# Mutating an antibody Fv against the CREB-binding protein bromodomain

A tryptophan on one helix of the human CREB-binding protein bromodomain is the landmark of the site this antibody Fv faces. A leucine sits beside it, and asparagines and charged residues line the neighbouring helices and loops. All structures and outcomes here come from a structure prediction model, and none has been tested experimentally.

Target: FKPEELRQALMPTLEALYRQDPESLPFRQPVDPQLLGIPDYFDIVKNPMDLSTIKRKLDTGQYQEPWQYVDDVWLMFNNAWLYNRKTSRVYKFCSKLAEVFEQEIDPV

Starting Fv: VH: QVQLVQSGAEVKKPGASVKVSCKAFGYTSTHDDSHWVRQAPGQGLEWVGWISLYDGNTRYAQKFQGRVTMTRDTSISTAYMELSRLRSDDTAVYYCARLVFIGPGKYKIYWGQGTMVTVSS VL: DIQMTQSPSSVSASVGDRVTIACQASQSVRYILNWYQQRPGKAPQLLIYKADDLQSGVPSRFSGSGSGTDFTLTINSLQPEDFATYYCQQTSRSPYTFGGGTKLEIK

Folding the sequences together gives this model.
Amino acid sequence: FKPEELRQALMPTLEALYRQDPESLPFRQPVDPQLLGIPDYFDIVKNPMDLSTIKRKLDTGQYQEPWQYVDDVWLMFNNAWLYNRKTSRVYKFCSKLAEVFEQEIDPV
Amino acid sequence: QVQLVQSGAEVKKPGASVKVSCKAFGYTSTHDDSHWVRQAPGQGLEWVGWISLYDGNTRYAQKFQGRVTMTRDTSISTAYMELSRLRSDDTAVYYCARLVFIGPGKYKIYWGQGTMVTVSS
Amino acid sequence: DIQMTQSPSSVSASVGDRVTIACQASQSVRYILNWYQQRPGKAPQLLIYKADDLQSGVPSRFSGSGSGTDFTLTINSLQPEDFATYYCQQTSRSPYTFGGGTKLEIK
Repeated sequence: FKPEELRQALMPTLEALYRQDPESLPFRQPVDPQLLGIPDYFDIVKNPMDLSTIKRKLDTGQYQEPWQYVDDVWLMFNNAWLYNRKTSRVYKFCSKLAEVFEQEIDPV
Repeated sequence: QVQLVQSGAEVKKPGASVKVSCKAFGYTSTHDDSHWVRQAPGQGLEWVGWISLYDGNTRYAQKFQGRVTMTRDTSISTAYMELSRLRSDDTAVYYCARLVFIGPGKYKIYWGQGTMVTVSS
Repeated sequence: DIQMTQSPSSVSASVGDRVTIACQASQSVRYILNWYQQRPGKAPQLLIYKADDLQSGVPSRFSGSGSGTDFTLTINSLQPEDFATYYCQQTSRSPYTFGGGTKLEIK
């Protein structure tokens, strides 16, 4: 796959996640544990991922195959489900984004 | 279903090194973490460290820093732990463990069968 | 290092009993605490993560509670297969220390 072909095919699925308001807001930038006051974050989440990082990787041709992009999106979701309690807003927002992503990625 | 299979028991002399392997069978992902935990005979569990299968980053308990090296070979789904300058108090069963995501919001921790390492003169 | 203290070190109980195992951290780990069961000659198995979240496939007779420094594992209506050693583990800060274990013996 060429980088621009991959970007054209996959970017709409990423944009669908960004459009979710308020659900995408916690995911638009890397988690900053010091700023957020969650010092245990990197002991629990060892491979951080977020929408801005995925977008940059897609824009700069860092994915060679579609499954690498899908893996990063699921990494972002699994990190949030792992770290947060089921009752938290971030956990619930993650679940909404995952539903949207499953609908958008199936045709691609 | 994931299964972790570790290399066989080892008998070593003080000062030697040992390298234990942990191969995963079944579906796994490069986003899985591989942990190593040991248990001396009749004793409790002690965390040794972990390695990210994604990027190879490691973290070791301070007491093992400088003597332990964890590596991985993602092409054969295998993680390794090497412990050097062995002492008699390193005698233990060494377990590998992986946190594996098994569905939306769900995960399991799979454990290897353990590898007995005996350090004696 | 965060020290994890379990009590009791052993307990003997009958089938049908309710058993409570305590775990205390030397400093706050918030809710970042796991419970494991280890049967003789076997590797540990996760029962509970994040203090009170039951892992899939674990019987509902197991429950966890607590936050900060004080945590409890409860087994309601003890079954013969629950004979094992139970460990708590904090994963809030490296090294991810375990408690000393609680051996549960079935009368």

HC and LC mark the antibody's heavy and light chains, and residues without a prefix belong to the target. Numbering runs sequentially along each chain, with no antibody scheme applied.

At the start, CDR-H3 lies over the tryptophan, W81, and its neighbour L82. The other HC loops reach K46, N47 and L75, while the LC spans D40, D43 and I44 and the stretch from W81 to R85. Each round mutates the reference, meaning the best design so far, and is judged against it.

## Round 1: HC Y107R + LC Y31F

HC Y107R + LC Y31F scores level with the starting design, which remains the reference. In CDR-H3, the arginine rests on L82 as the tyrosine does. In CDR-L1, removing the hydroxyl trades a hydrogen bond to the Y83 backbone for ring contact along Y83, N84 and R85. Nearby, LC R30 and LC K50 lose hydrogen bonds to Y83 and L82, respectively, so added packing may simply offset lost polar contacts.

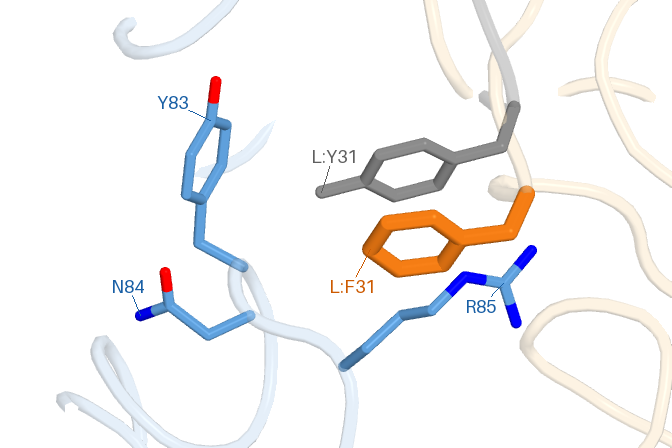
LC Y31F beside Y83, N84 and R85, with the old side chain in gray, the new one in orange and target residues in blue. Here and below, any dashes link polar atoms that lie close in one sampled model; the text follows the consensus of the predictions, so the two can differ.

## Round 2: HC P104R

HC P104R leaves the ranking essentially unchanged and is not kept. The CDR-H3 proline lies against W74 and W81. Arginine stays on W81, gives up W74 and reaches E102 for a salt bridge, which may be an even exchange in this setting.

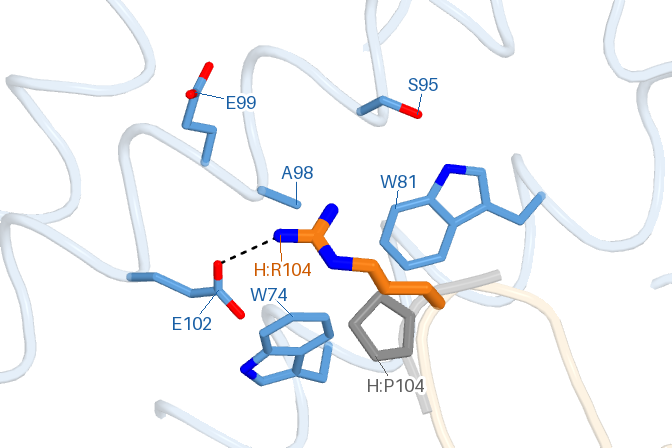
HC P104R with W74, W81 and E102 among the surrounding target residues.

## Round 3: HC G105F

HC G105F ranks worse than the reference and is discarded. This CDR-H3 glycine only grazes W81 and Y91, and with phenylalanine the model cannot place the antibody reliably. The loop may lack room for a ring or depend on glycine's backbone freedom, but there are no dependable new contacts to tell which.

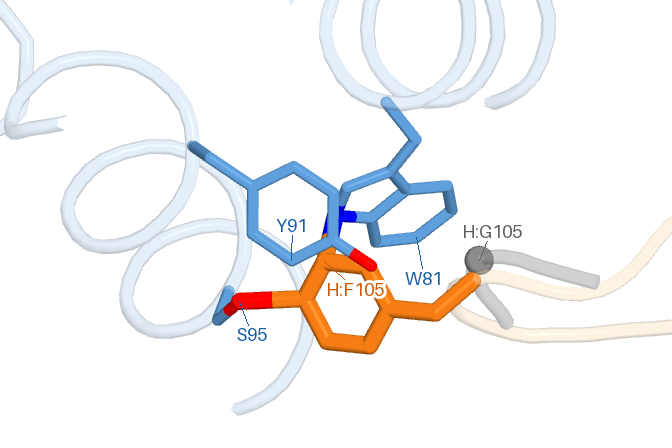
HC G105F near W81, Y91 and S95.

## Round 4: HC S52N + LC Y31F

HC S52N + LC Y31F brings a predicted gain and becomes the reference. In CDR-H2, serine hydrogen-bonds to N47, while the longer asparagine amide also reaches the K46 backbone. LC F31 gives up the bond to the Y83 backbone and leans on N84 and R85.

In CDR-L3, LC R93 now touches D40 and pairs with D43, as LC Y96 loses part of its hold on D43. The new backbone bond and salt bridge plausibly help, although this round cannot divide the credit between the mutations.

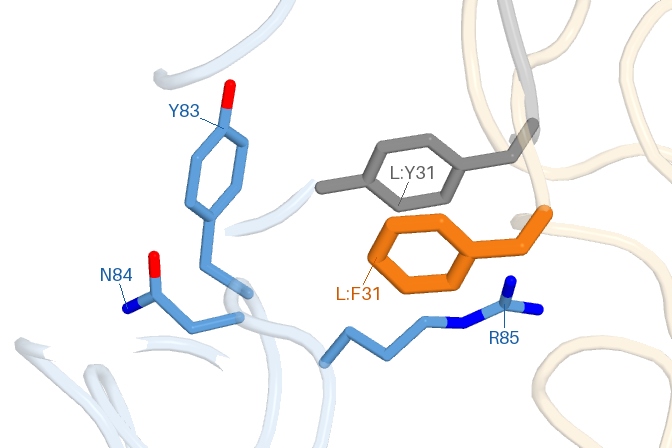
LC Y31F alongside Y83, N84 and R85.

## Round 5: LC F31E + LC R93H

LC F31E + LC R93H is probably inferior by the score, so the reference stands. The CDR-L1 glutamate forms a salt bridge with R85 but lacks the ring's contact with N84. In CDR-L3, histidine hardly reaches D40 or D43, and the arginine's salt bridge disappears. A shorter, mostly neutral side chain seems a poorer match for that acidic patch, though either mutation could be responsible.

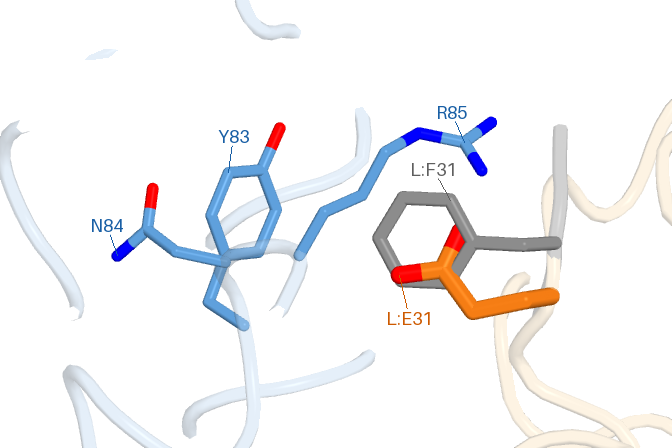
LC F31E next to Y83, N84 and R85.

## Round 6: HC F101Q + LC A51W

With HC F101Q + LC A51W, the design scores far below the reference and is dropped. Beforehand, the CDR-H3 phenylalanine covers N78 and L82, and the CDR-L2 alanine just brushes R85. Afterwards no trustworthy arrangement of the complex emerges. Removing a nonpolar ring from L82 could do this, as could forcing a tryptophan into an alanine's space.

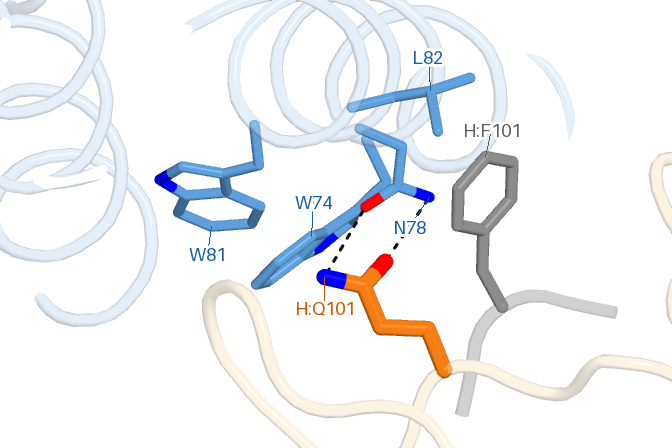
HC F101Q with W74, N78, W81 and L82.

## Round 7: HC H31T + HC F101S

A predicted loss follows HC H31T + HC F101S, and neither is retained. In CDR-H1, threonine preserves the histidine's contact with L75 and bonds to N47 through its own backbone. HC S101 hydrogen-bonds to N78 but no longer covers L82, and LC R93 lets go of D40 and D43. New hydrogen bonds elsewhere in CDR-H3 do not rescue the design, which suggests, without isolating it, that the ring's packing is hard to replace.

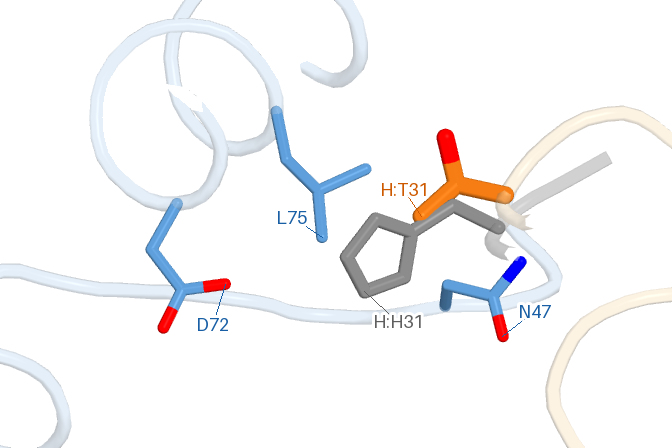
HC H31T near N47, D72 and L75.

## Round 8: HC N52H

HC N52H is inferior by the score, so the asparagine stays. Histidine sits against N47 and still hydrogen-bonds to it, but misses the K46 backbone. HC D33 also loses its packing and salt bridge with K46, and HC K106 comes close to the like-charged K86. The bulkier ring appears to unsettle an arrangement around K46 that the amide fits.

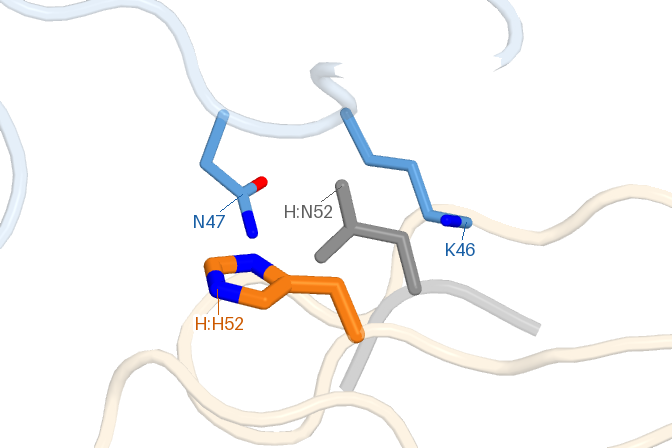
HC N52H facing K46 and N47.

## Round 9: LC D53E + LC Y96L

LC D53E + LC Y96L roughly ties with the reference and is not adopted. In CDR-L2, the salt bridge to K86 becomes a simple touch. In CDR-L3, leucine makes no lasting contact, whereas tyrosine bonds to the D43 backbone and rests on K46. LC R93 also leaves the acidic patch. New hydrogen bonds from HC Y107 to the W81 and L82 backbones may compensate, but the contacts do not fully explain the tie.

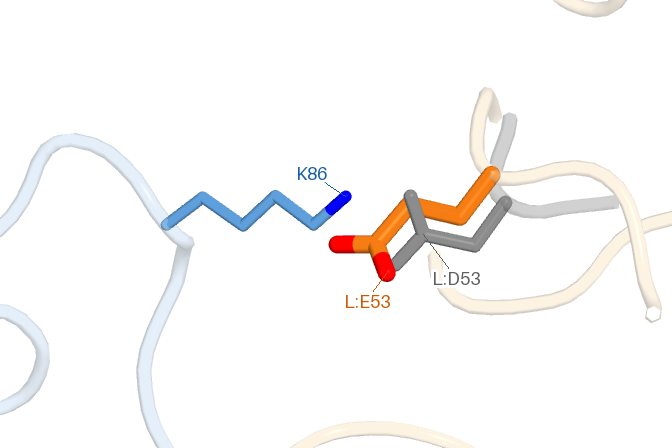
LC D53E beside K86.

## Round 10: LC F31Y + LC K50L

LC F31Y + LC K50L produces a large predicted loss and is rejected. In the reference, LC F31 lies on N84 and R85, while LC K50 in CDR-L2 donates hydrogen bonds to the backbone of W81, L82 and N84. The mutant has no reliable placement.

Lysine suits the free carbonyls at a helix end, and leucine cannot bond to them. Since the starting design accommodates LC Y31, the lysine's removal is the likelier cause, though it is not tested alone.

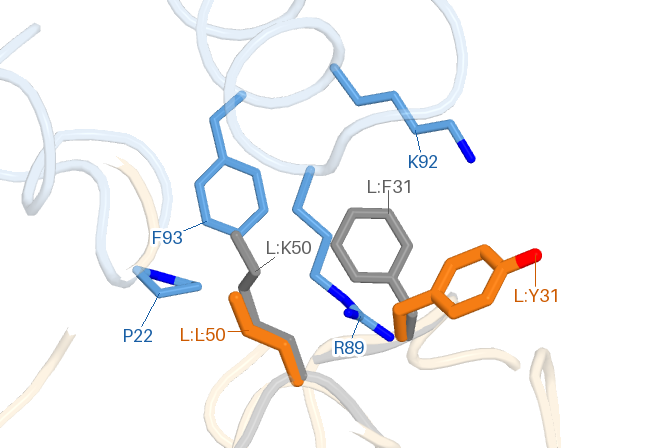
LC F31Y + LC K50L, with the old binder laid onto the new pose and P22, R89, K92 and F93 drawn.

## Round 11: HC N52S + LC V29I

HC N52S + LC V29I scores below the reference and is set aside. Serine makes only faint contact with N47, without the asparagine's bonds to that residue and the K46 backbone. LC position 29, in CDR-L1, has no persistent target contact as either valine or isoleucine. Weaker anchoring of CDR-H2 is a reasonable explanation, but LC contacts with D40, N84 and K86 also fade, so an indirect effect of the isoleucine remains possible.

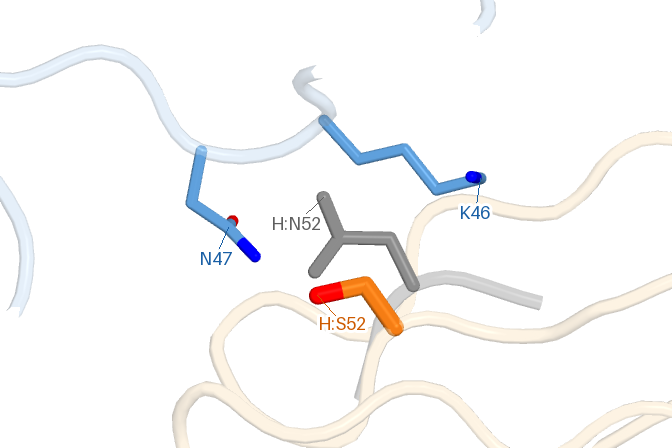
HC N52S next to K46 and N47.

## Round 12: HC P104R

On the current reference, HC P104R ranks better and is carried forward. As in round 2, arginine keeps the proline's contact with W81, drops W74 and forms a salt bridge with E102. This time the HC G105 backbone also gains a hydrogen bond to N78, which may seat the loop more favorably. The background now includes HC S52N + LC Y31F, so the value of the same mutation evidently depends on the rest of the interface.

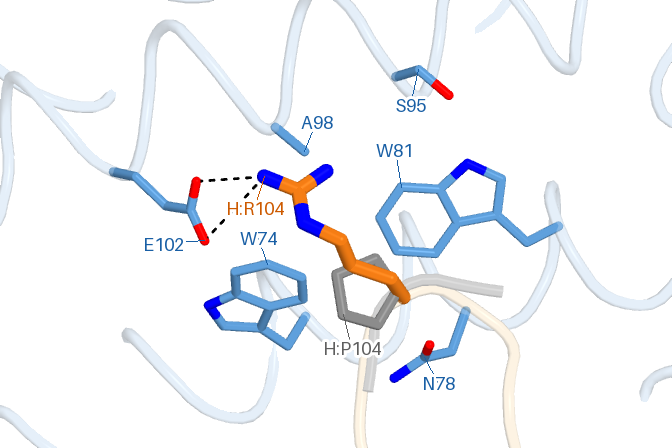
HC P104R among W74, N78, W81 and E102.

## Round 13: HC N52S + LC I32F

HC N52S + LC I32F ranks worse, leaving the reference in place. Serine retains the bond to N47 here but loses the K46 backbone. HC D33 also stops packing against K46, and HC R104 comes off W81. In CDR-L1, phenylalanine keeps the isoleucine's contact with I44 and adds Y83. The ring's own effect is unresolved, but the outcome agrees with the other rounds that replace HC N52.

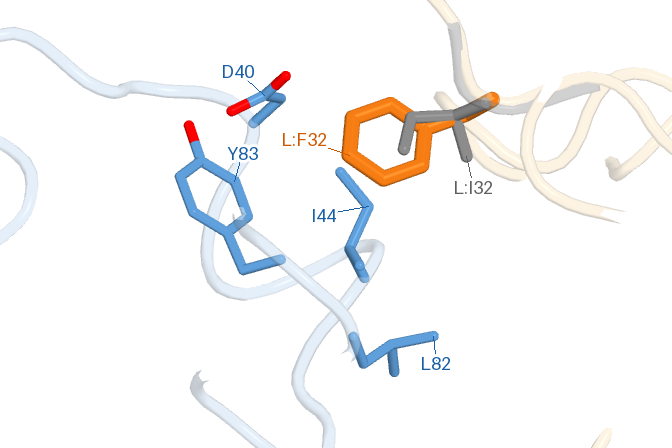
LC I32F with D40, I44, L82 and Y83.

## Round 14: HC Y107R + LC S94A

HC Y107R + LC S94A is superior by the score and becomes the reference. Arginine takes over the tyrosine's contact with L82, and in CDR-L3 alanine skims D43 as lightly as serine does. The contacts do not explain the gain: HC R107 brings positive charge near K46, and HC R104 loses its salt bridge with E102. HC Y107R also appears in the neutral pair of round 1, and neither mutation is tested alone.

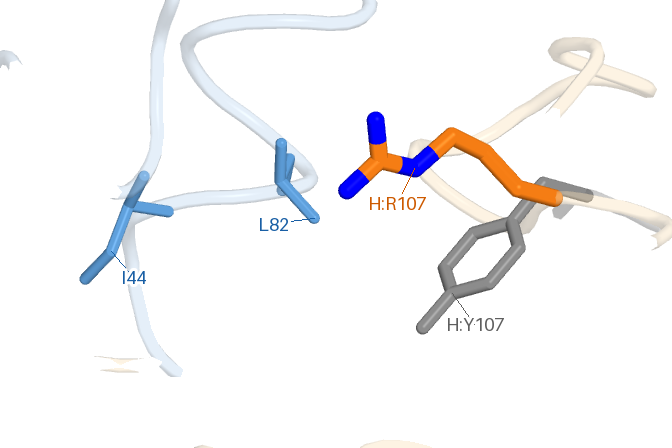
HC Y107R near I44 and L82.

## Final design: HC S52N + HC P104R + HC Y107R + LC Y31F + LC S94A

The round 14 design is the best overall. It ranks far better than the start, and its interface is predicted with confidence.

Final Fv: VH: QVQLVQSGAEVKKPGASVKVSCKAFGYTSTHDDSHWVRQAPGQGLEWVGWINLYDGNTRYAQKFQGRVTMTRDTSISTAYMELSRLRSDDTAVYYCARLVFIGRGKRKIYWGQGTMVTVSS VL: DIQMTQSPSSVSASVGDRVTIACQASQSVRFILNWYQQRPGKAPQLLIYKADDLQSGVPSRFSGSGSGTDFTLTINSLQPEDFATYYCQQTSRAPYTFGGGTKLEIK

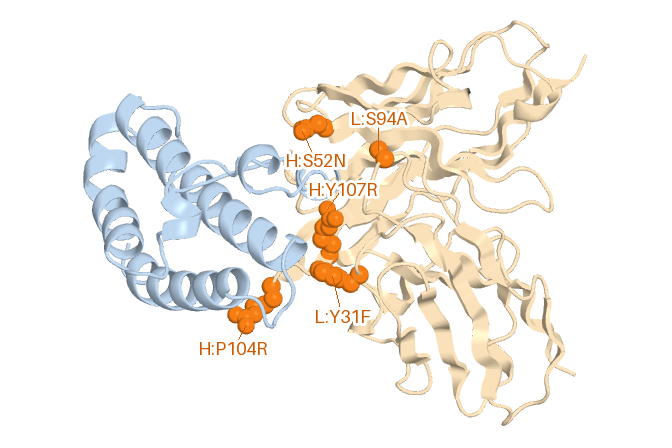
The whole final complex, with the target in pale blue, the binder in pale orange and side chains that differ from the start as orange spheres.

Along the W81 helix, the predictions favor a ring at HC 101 over N78 and L82, and glycine at HC 105, whose backbone bonds to N78. Arginine at HC 104 lies against W81 and can help, depending on the background, although its E102 salt bridge seems dispensable. Either tyrosine or arginine at HC 107 can cover L82. At the helix end, the favored designs keep lysine at LC 50 for the backbone carbonyls and an aromatic ring at LC 31 against R85.

At K46 and N47, the predictions prefer asparagine at HC 52, with HC D33 supplying a countercharge and HC W50 a flat surface for K46. The acidic D40 and D43 are met by arginines at LC 30, LC 93 and HC 59, and I44 by the nonpolar LC I32.

The predictions argue against phenylalanine at HC 105 and histidine at HC 52. On the weaker evidence of paired mutations, they also disfavor serine at HC 52, polar replacements for HC F101 and leucine at LC 50. Added hydrogen bonds or salt bridges do not reliably improve a design that gives up these anchors.